Researcher: The target is a DUF2795 domain-containing protein from Cupriavidus, with this sequence: MTQKQTDQGKSGSSGKGAAQGGKGGEGGREEPSPIDVQKSLKGIDFPATKDDILSRARDGGASEEVMAELEQLPERDYDSPAEISRELGKLH

The starting antibody Fv is: VH: EVQLVQSGAEVKKPGASVKVSCKASGYTVTDHSTHWVRQAPGQGLEWIGYIYPFYEITTYRRKFQGRVTMTADTSTSTVYMELSSLRSEDTAVYYCARGNDETMSLDYWGQGTLVTVSS VL: DVQVTQSPSSLSASVGDRVTITCRSSQSLLHPDGNNRLSWYLHKPGKAPQLLIYEASNLESGVPDRFSGSGSGTDFTLTISSLQPEDFATYYCQQSTRGTVTFGQGTKVEIK

Here is the predicted structure of the unmutated complex.
Amino acid sequence: MTQKQTDQGKSGSSGKGAAQGGKGGEGGREEPSPIDVQKSLKGIDFPATKDDILSRARDGGASEEVMAELEQLPERDYDSPAEISRELGKLH
Amino acid sequence: EVQLVQSGAEVKKPGASVKVSCKASGYTVTDHSTHWVRQAPGQGLEWIGYIYPFYEITTYRRKFQGRVTMTADTSTSTVYMELSSLRSEDTAVYYCARGNDETMSLDYWGQGTLVTVSS
Amino acid sequence: DVQVTQSPSSLSASVGDRVTITCRSSQSLLHPDGNNRLSWYLHKPGKAPQLLIYEASNLESGVPDRFSGSGSGTDFTLTISSLQPEDFATYYCQQSTRGTVTFGQGTKVEIK
Repeated sequence: MTQKQTDQGKSGSSGKGAAQGGKGGEGGREEPSPIDVQKSLKGIDFPATKDDILSRARDGGASEEVMAELEQLPERDYDSPAEISRELGKLH
Repeated sequence: EVQLVQSGAEVKKPGASVKVSCKASGYTVTDHSTHWVRQAPGQGLEWIGYIYPFYEITTYRRKFQGRVTMTADTSTSTVYMELSSLRSEDTAVYYCARGNDETMSLDYWGQGTLVTVSS
Repeated sequence: DVQVTQSPSSLSASVGDRVTITCRSSQSLLHPDGNNRLSWYLHKPGKAPQLLIYEASNLESGVPDRFSGSGSGTDFTLTISSLQPEDFATYYCQQSTRGTVTFGQGTKVEIK
């Protein structure tokens, strides 16, 4: 799926954009709430790799919806929660 | 229209605690990191740490670990920093600042809160 | 910890002068995304710090174009092409890599 967000780089709240931008072309796909993503990453250490993020989320009890969202993050190092939020915003 | 407004000046005795508030408007406070930075008289800027309410993450500079606590009240769009076991060298102007999601810079700052610690 | 050191600690200049301030990092600030995690701030007594430059070379909105930033990796420069009366202030560089923030010690720019 290549439903690109054309507004990447805008300094908006990525969490809000993600919640408002739920746009699976087929419908029926629900985006996880930002709070559910937040809970799954509580206490994550930085810098973090994608694998670190996924591992933290699993350990935090992340739902299948949260894990599916995080699996779409690019493979790279993340230096802060802001970087994760930015990449999640781009997915929507 | 983005604004950060801090609580007023405080005078404290050594050993006490201080809690400084930072009320955000013009954006959703949970969606950004909020950093705290202080400047003691005659000194440069010193980073204390940050809170990112969306992820329930706090990170403190090691020198402050154990003495600082950052919290957020999302219903009032307010972030707090509490510093305990105050000493005279904690006398400083304390600033809150918003972390920019894309650049990792501190793009908007509060007006500062003078905290004076004296016997 | 990543340390950043500014040079000079202070300087005296006249209105109209070109001013150059350097910032050197103990470790590279170049992020894998190709951007440097280095910002520059202006700070005047009694006022909040003001962001001037982000990602080493990008001018923040509303900042006059007499300010510019350059450099990559460990060596960075802030330049003021023609100093104005409102530019007498202390300038700070700031790194934001590896999960922490560090400020340089500051460079005070004073009227000659």

Modeller: Every structure and binding effect discussed here is a computed prediction, not a measurement.

Researcher: Take H: and L: as the heavy and light chains, each numbered sequentially, and unprefixed residues as the target's. What does H:Met104Tyr in CDR-H3 do?

Modeller: It is predicted to improve binding. The starting Fv cannot be placed reliably on the target, whereas the new tyrosine lies against Ser80 and Glu83 and hydrogen-bonds to both. A ring bearing a hydroxyl probably suits this polar patch. This design becomes the parent sequence.

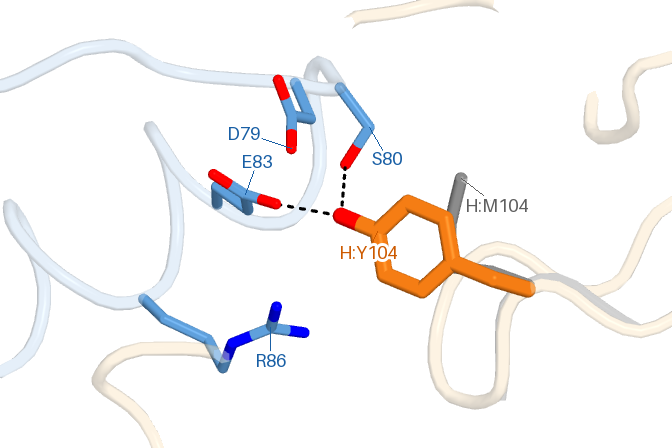
H:Met104Tyr is shown with the old binder overlaid on the new pose, the old side chain gray, the new one orange, and target Asp79, Ser80, Glu83 and Arg86 blue. Dashes in these pictures mark polar contacts in a single prediction; a bond that most other predictions lack is treated as absent in the text.

Researcher: What about H:Asp101Phe in the same loop?

Modeller: It underperforms the parent sequence in silico and is dropped. The aspartate rests against Ala82, while the phenylalanine meets Ser80 in a shifted pose. The ring may be too bulky for the original arrangement.

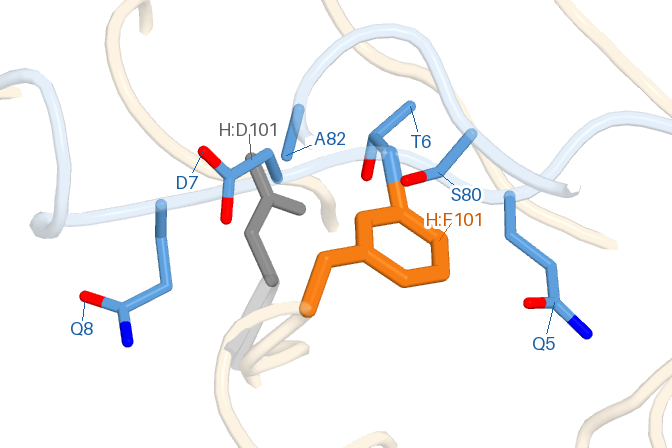
H:Asp101Phe is shown with target Gln5 to Gln8, Ser80 and Ala82.

Researcher: And L:Gly99Ala, in CDR-L3?

Modeller: Predicted binding is improved, and the parent sequence takes on the mutation. Glycine only grazes Phe46, Pro47 and Asp79, but alanine settles against Phe46 as the pose adjusts. Its methyl group likely adds a small hydrophobic contact and may also steady the loop.

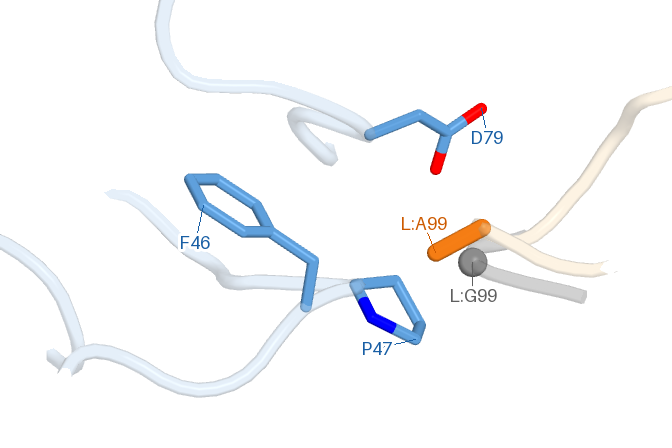
L:Gly99Ala is shown with target Phe46, Pro47 and Asp79.

Researcher: How does H:Glu56Asp in CDR-H2 fare?

Modeller: It is predicted to impair binding, so glutamate stays. Glutamate lies along Lys42 and forms a salt bridge with it. Aspartate hardly reaches Lys42 or Gly43, and the pose moves. The charge is the same, so the missing methylene seems to matter.

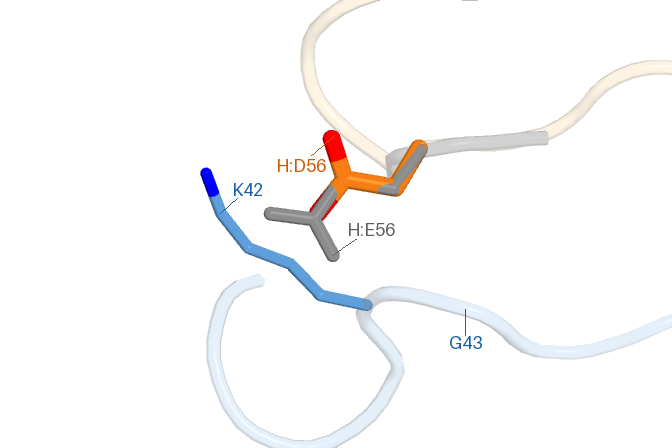
H:Glu56Asp is shown with target Lys42 and Gly43.

Researcher: Next door, what happens with H:Tyr55His?

Modeller: Predicted binding is reduced, and tyrosine is kept. Histidine preserves the packing with Gln38 and Pro81 and the backbone hydrogen bond to Gly43. It adds a hydrogen bond to Gln38, and L:Ala99 picks up Pro47. However, H:Phe54 leaves Ile35, H:Glu102 loses its salt bridge to Arg86, and L:His31 stops packing against Glu83. Those scattered losses appear to outweigh the gains.

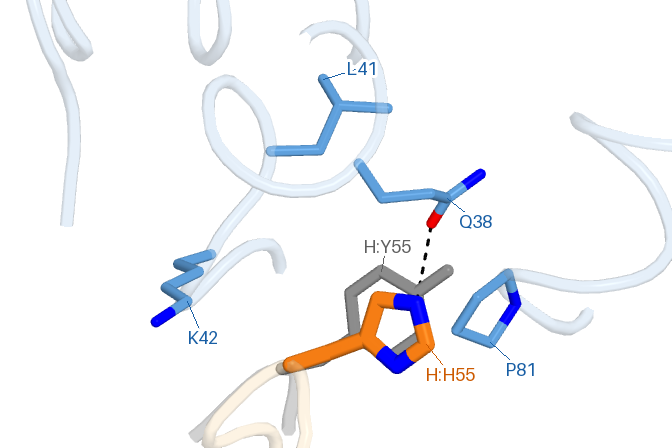
H:Tyr55His is shown with target Gln38, Leu41, Lys42 and Pro81.

Researcher: What does H:Glu56His do?

Modeller: That design underperforms by a wide margin in silico and is set aside. The salt bridge and packing with Lys42 give way to glancing contact with Lys42 and Gly43. H:Ile57 gains Pro81, but H:Phe54 loses Ile35. A mostly neutral ring is presumably a poor substitute for an acid beside lysine.

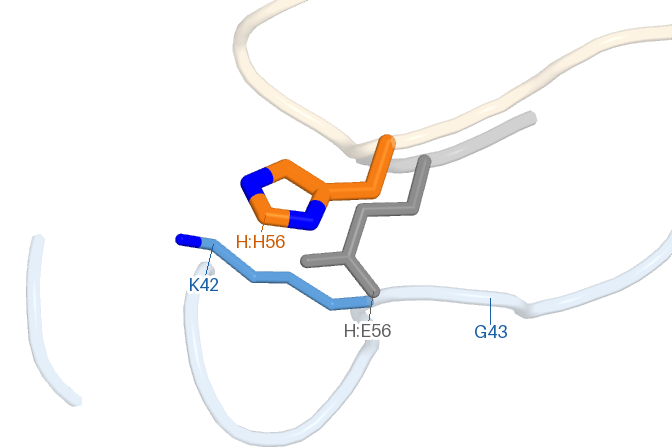
H:Glu56His is shown with target Lys42 and Gly43.

Researcher: And L:His31Tyr, in CDR-L1?

Modeller: Predicted binding is essentially unchanged, so histidine remains. It hydrogen-bonds to Arg76 and Glu83 and leans on the latter. Tyrosine bonds to Asp79 instead, in a shifted pose that brings L:Arg98 against Pro47. The two sets of contacts may roughly balance.

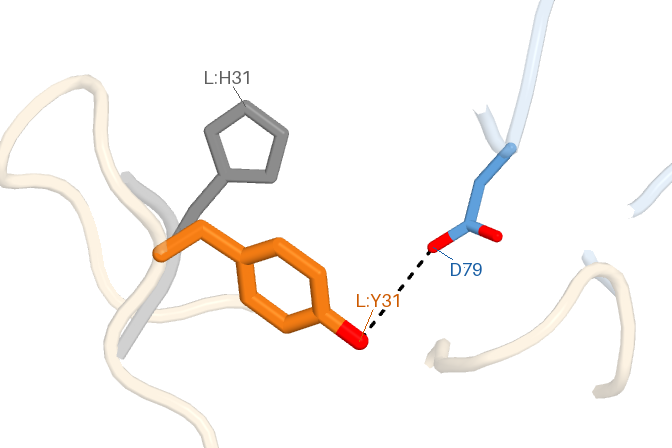
L:His31Tyr is shown with target Asp79.

Researcher: How about L:Arg98Asn in CDR-L3?

Modeller: It performs about level with the parent sequence in silico and is not adopted. Both residues hydrogen-bond to Asp79 through their backbone, which suggests the arginine's charge is dispensable. The pose shifts, and L:Pro32 comes against Arg76.

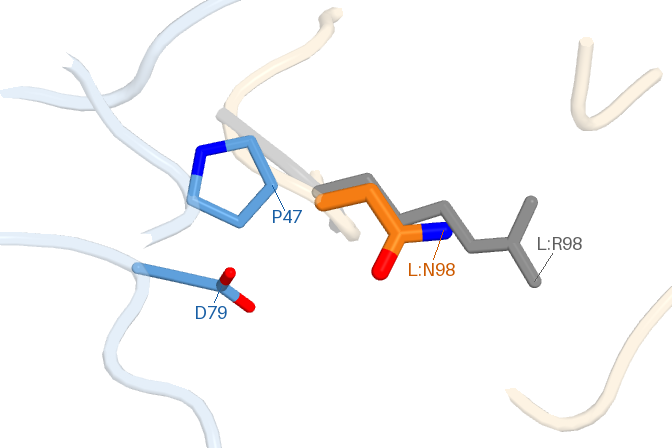
L:Arg98Asn is shown with target Pro47 and Asp79.

Researcher: What comes of H:Phe54Glu in CDR-H2?

Modeller: Predicted binding is sharply reduced, so phenylalanine stays. Its ring covers Ile35 and Gln38 on a target helix, while glutamate keeps only Gln38 in an altered pose. L:Arg37 moves clear of the like-charged Arg76, but that apparently cannot make up for losing the hydrophobic contact with Ile35.

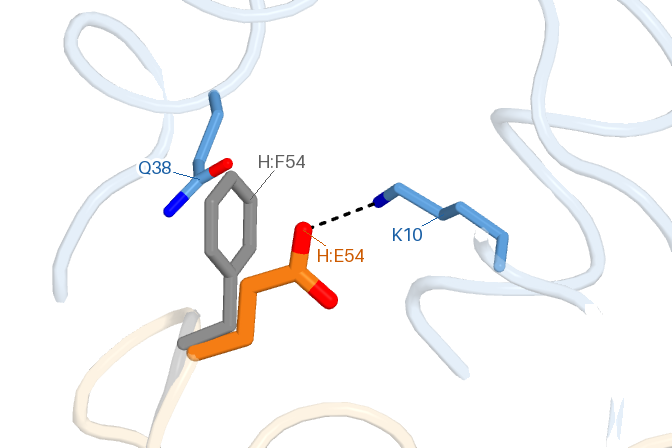
H:Phe54Glu is shown with target Lys10 and Gln38.

Researcher: And H:Tyr104Asp, back in CDR-H3?

Modeller: It is predicted to impair binding greatly and is discarded. The tyrosine's packing and hydrogen bonds with Ser80 and Glu83 vanish, leaving a negative charge near Glu83. L:Pro32 gains contact with Arg76, while L:Arg37 approaches the positive Arg86. Lost contacts and charge repulsion probably both contribute.

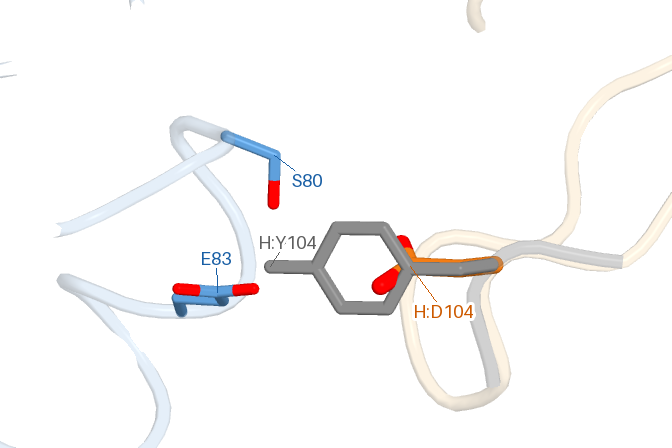
H:Tyr104Asp is shown with target Ser80 and Glu83.

Researcher: How does L:Arg98Gly compare with the parent sequence?

Modeller: It underperforms heavily in silico, and arginine is retained. The backbone hydrogen bond to Asp79 survives, so the contacts do not explain the result. Since asparagine is tolerated here, one possibility is that glycine leaves the loop too flexible.

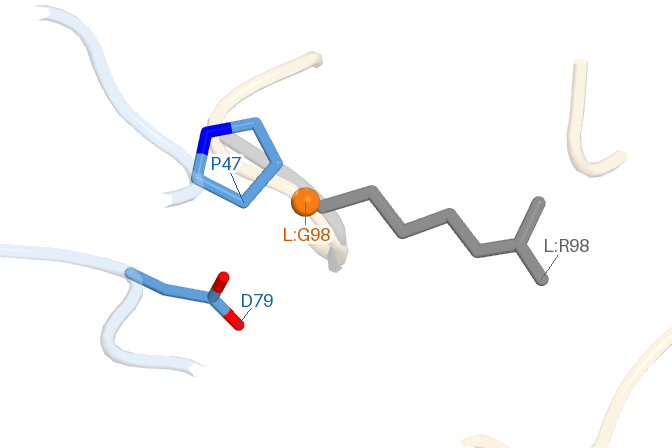
L:Arg98Gly is shown with target Pro47 and Asp79.

Researcher: What is the effect of H:Asp101Tyr?

Modeller: Predicted binding is greatly reduced, so aspartate stays. Tyrosine keeps the contact with Ala82 and adds a backbone hydrogen bond to Arg86, which gives no obvious reason for the drop. Both aromatic replacements shift the pose, though, hinting that this position suits a small residue.

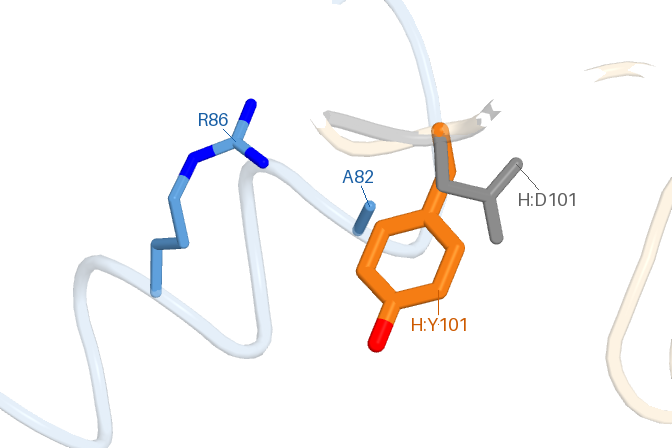
H:Asp101Tyr is shown with target Ala82 and Arg86.

Researcher: And H:Glu56Trp?

Modeller: It is predicted to impair binding severely and is not kept. Tryptophan lies against Gln38 and Lys42 but cannot form the glutamate's salt bridge. As the pose moves, H:Phe54 gains a backbone hydrogen bond to Gln38 but loses Ile35, H:Ile57 replaces H:Tyr52 against Pro81, and the backbone bond between H:Tyr55 and Gly43 breaks. Taken with aspartate and histidine, this suggests the position needs both negative charge and reach.

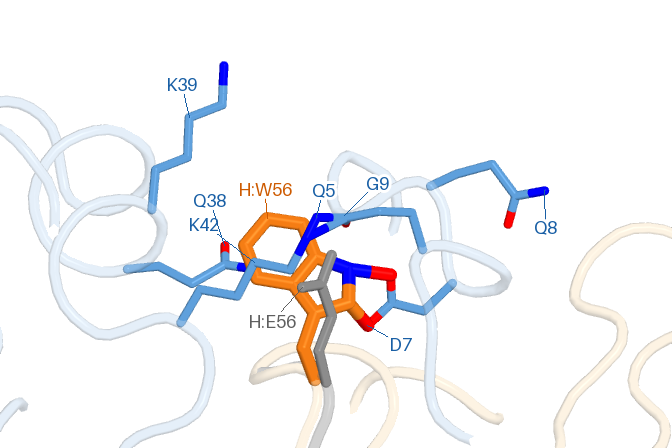
H:Glu56Trp is shown with target residues including Gln38, Lys39 and Lys42.

Researcher: What does L:Ser96Ala in CDR-L3 do?

Modeller: This design outperforms the parent sequence in silico and replaces it. Neither residue makes lasting contact with the target. Across the Fv, however, H:Asp101 gains packing and a backbone hydrogen bond with Ser80, plus a hydrogen bond to the backbone of Ala82. The benefit looks indirect, perhaps because removing the hydroxyl lets CDR-H3 settle differently.

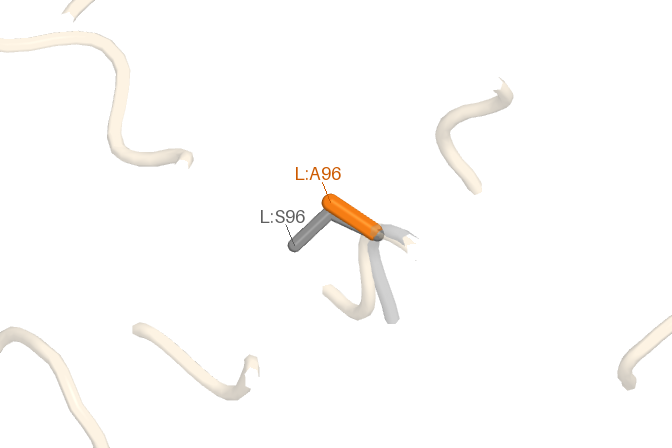
L:Ser96Ala is shown, with no target residue close enough to draw.

Researcher: And H:Leu106Phe in CDR-H3?

Modeller: Predicted binding is about the same, and leucine stays. Neither side chain engages the target consistently. H:Asp101 loses its hydrogen bond to the Ala82 backbone, so that bond alone may not be decisive.

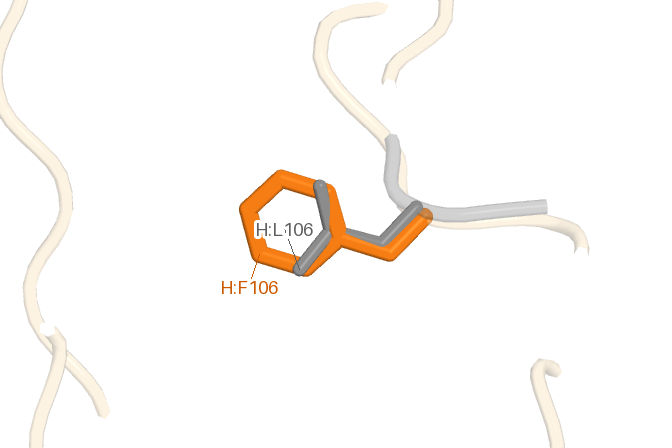
H:Leu106Phe is shown, with no target residue near enough to appear.

Researcher: How does H:Tyr55Ser fare?

Modeller: It strongly underperforms in silico and is dropped. Tyrosine spans Gln38, Leu41 and Pro81, with its backbone bonded to that of Gly43. Serine touches and hydrogen-bonds only to Gln38. In the shifted pose H:Ile57 trades Phe46 for Pro81, H:Glu56 stops packing against Lys42, and H:Asp101 loses its backbone bond to Ser80. As with histidine, a hydrogen bond to Gln38 seems no substitute for the larger ring.

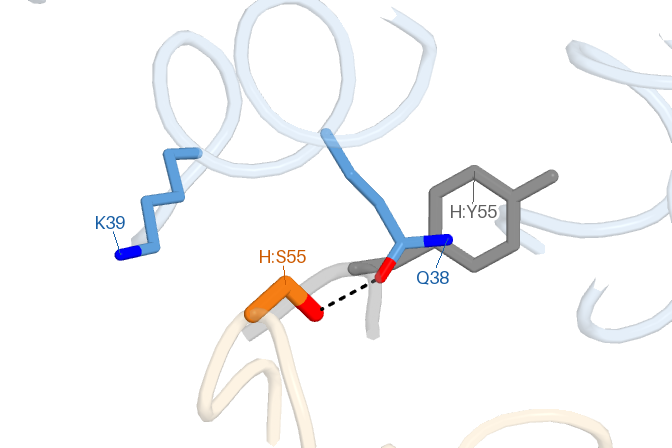
H:Tyr55Ser is shown with target Gln38 and Lys39.

Researcher: Which design is best overall?

Modeller: The one carrying H:Met104Tyr, L:Gly99Ala and L:Ser96Ala. It far outperforms the starting Fv in silico, although its interface is predicted with only moderate confidence. Its sequence is: VH: EVQLVQSGAEVKKPGASVKVSCKASGYTVTDHSTHWVRQAPGQGLEWIGYIYPFYEITTYRRKFQGRVTMTADTSTSTVYMELSSLRSEDTAVYYCARGNDETYSLDYWGQGTLVTVSS VL: DVQVTQSPSSLSASVGDRVTITCRSSQSLLHPDGNNRLSWYLHKPGKAPQLLIYEASNLESGVPDRFSGSGSGTDFTLTISSLQPEDFATYYCQQATRATVTFGQGTKVEIK

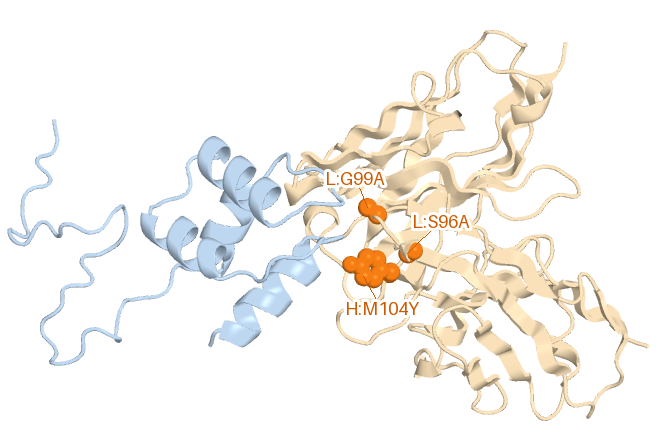
The final complex is shown with the target pale blue, the binder pale orange, and the side chains that differ from the start as orange spheres.

Researcher: So what does this target want from a binder?

Modeller: The predictions favor covering two patches. On the largely polar stretch from Arg76 to Arg86, they favor a hydrogen-bonding aromatic, H:Tyr104, against Ser80 and Glu83, and a small polar residue, H:Asp101, beside Ser80 and Ala82. Salt bridges from L:Asp33 to Arg86 and from L:Arg37 to Asp79 and Glu83 accompany these, though no mutation tests them.

On the patch from Ile35 to Phe46, they favor large rings, with H:Phe54 over Ile35 and Gln38, and H:Tyr55 reaching Leu41 and across to Pro81. The nonpolar H:Ile57 and L:Ala99 meet Phe46. A long acidic side chain, H:Glu56, is preferred beside Lys42, although the final model shows packing there without the salt bridge. Away from direct contact, L:Ala96 is favored over serine.

The predictions argue against aromatics in place of H:Asp101, acids in place of H:Phe54 or H:Tyr104, smaller residues in place of H:Tyr55, a shorter acid or a ring in place of H:Glu56, and glycine in place of L:Arg98.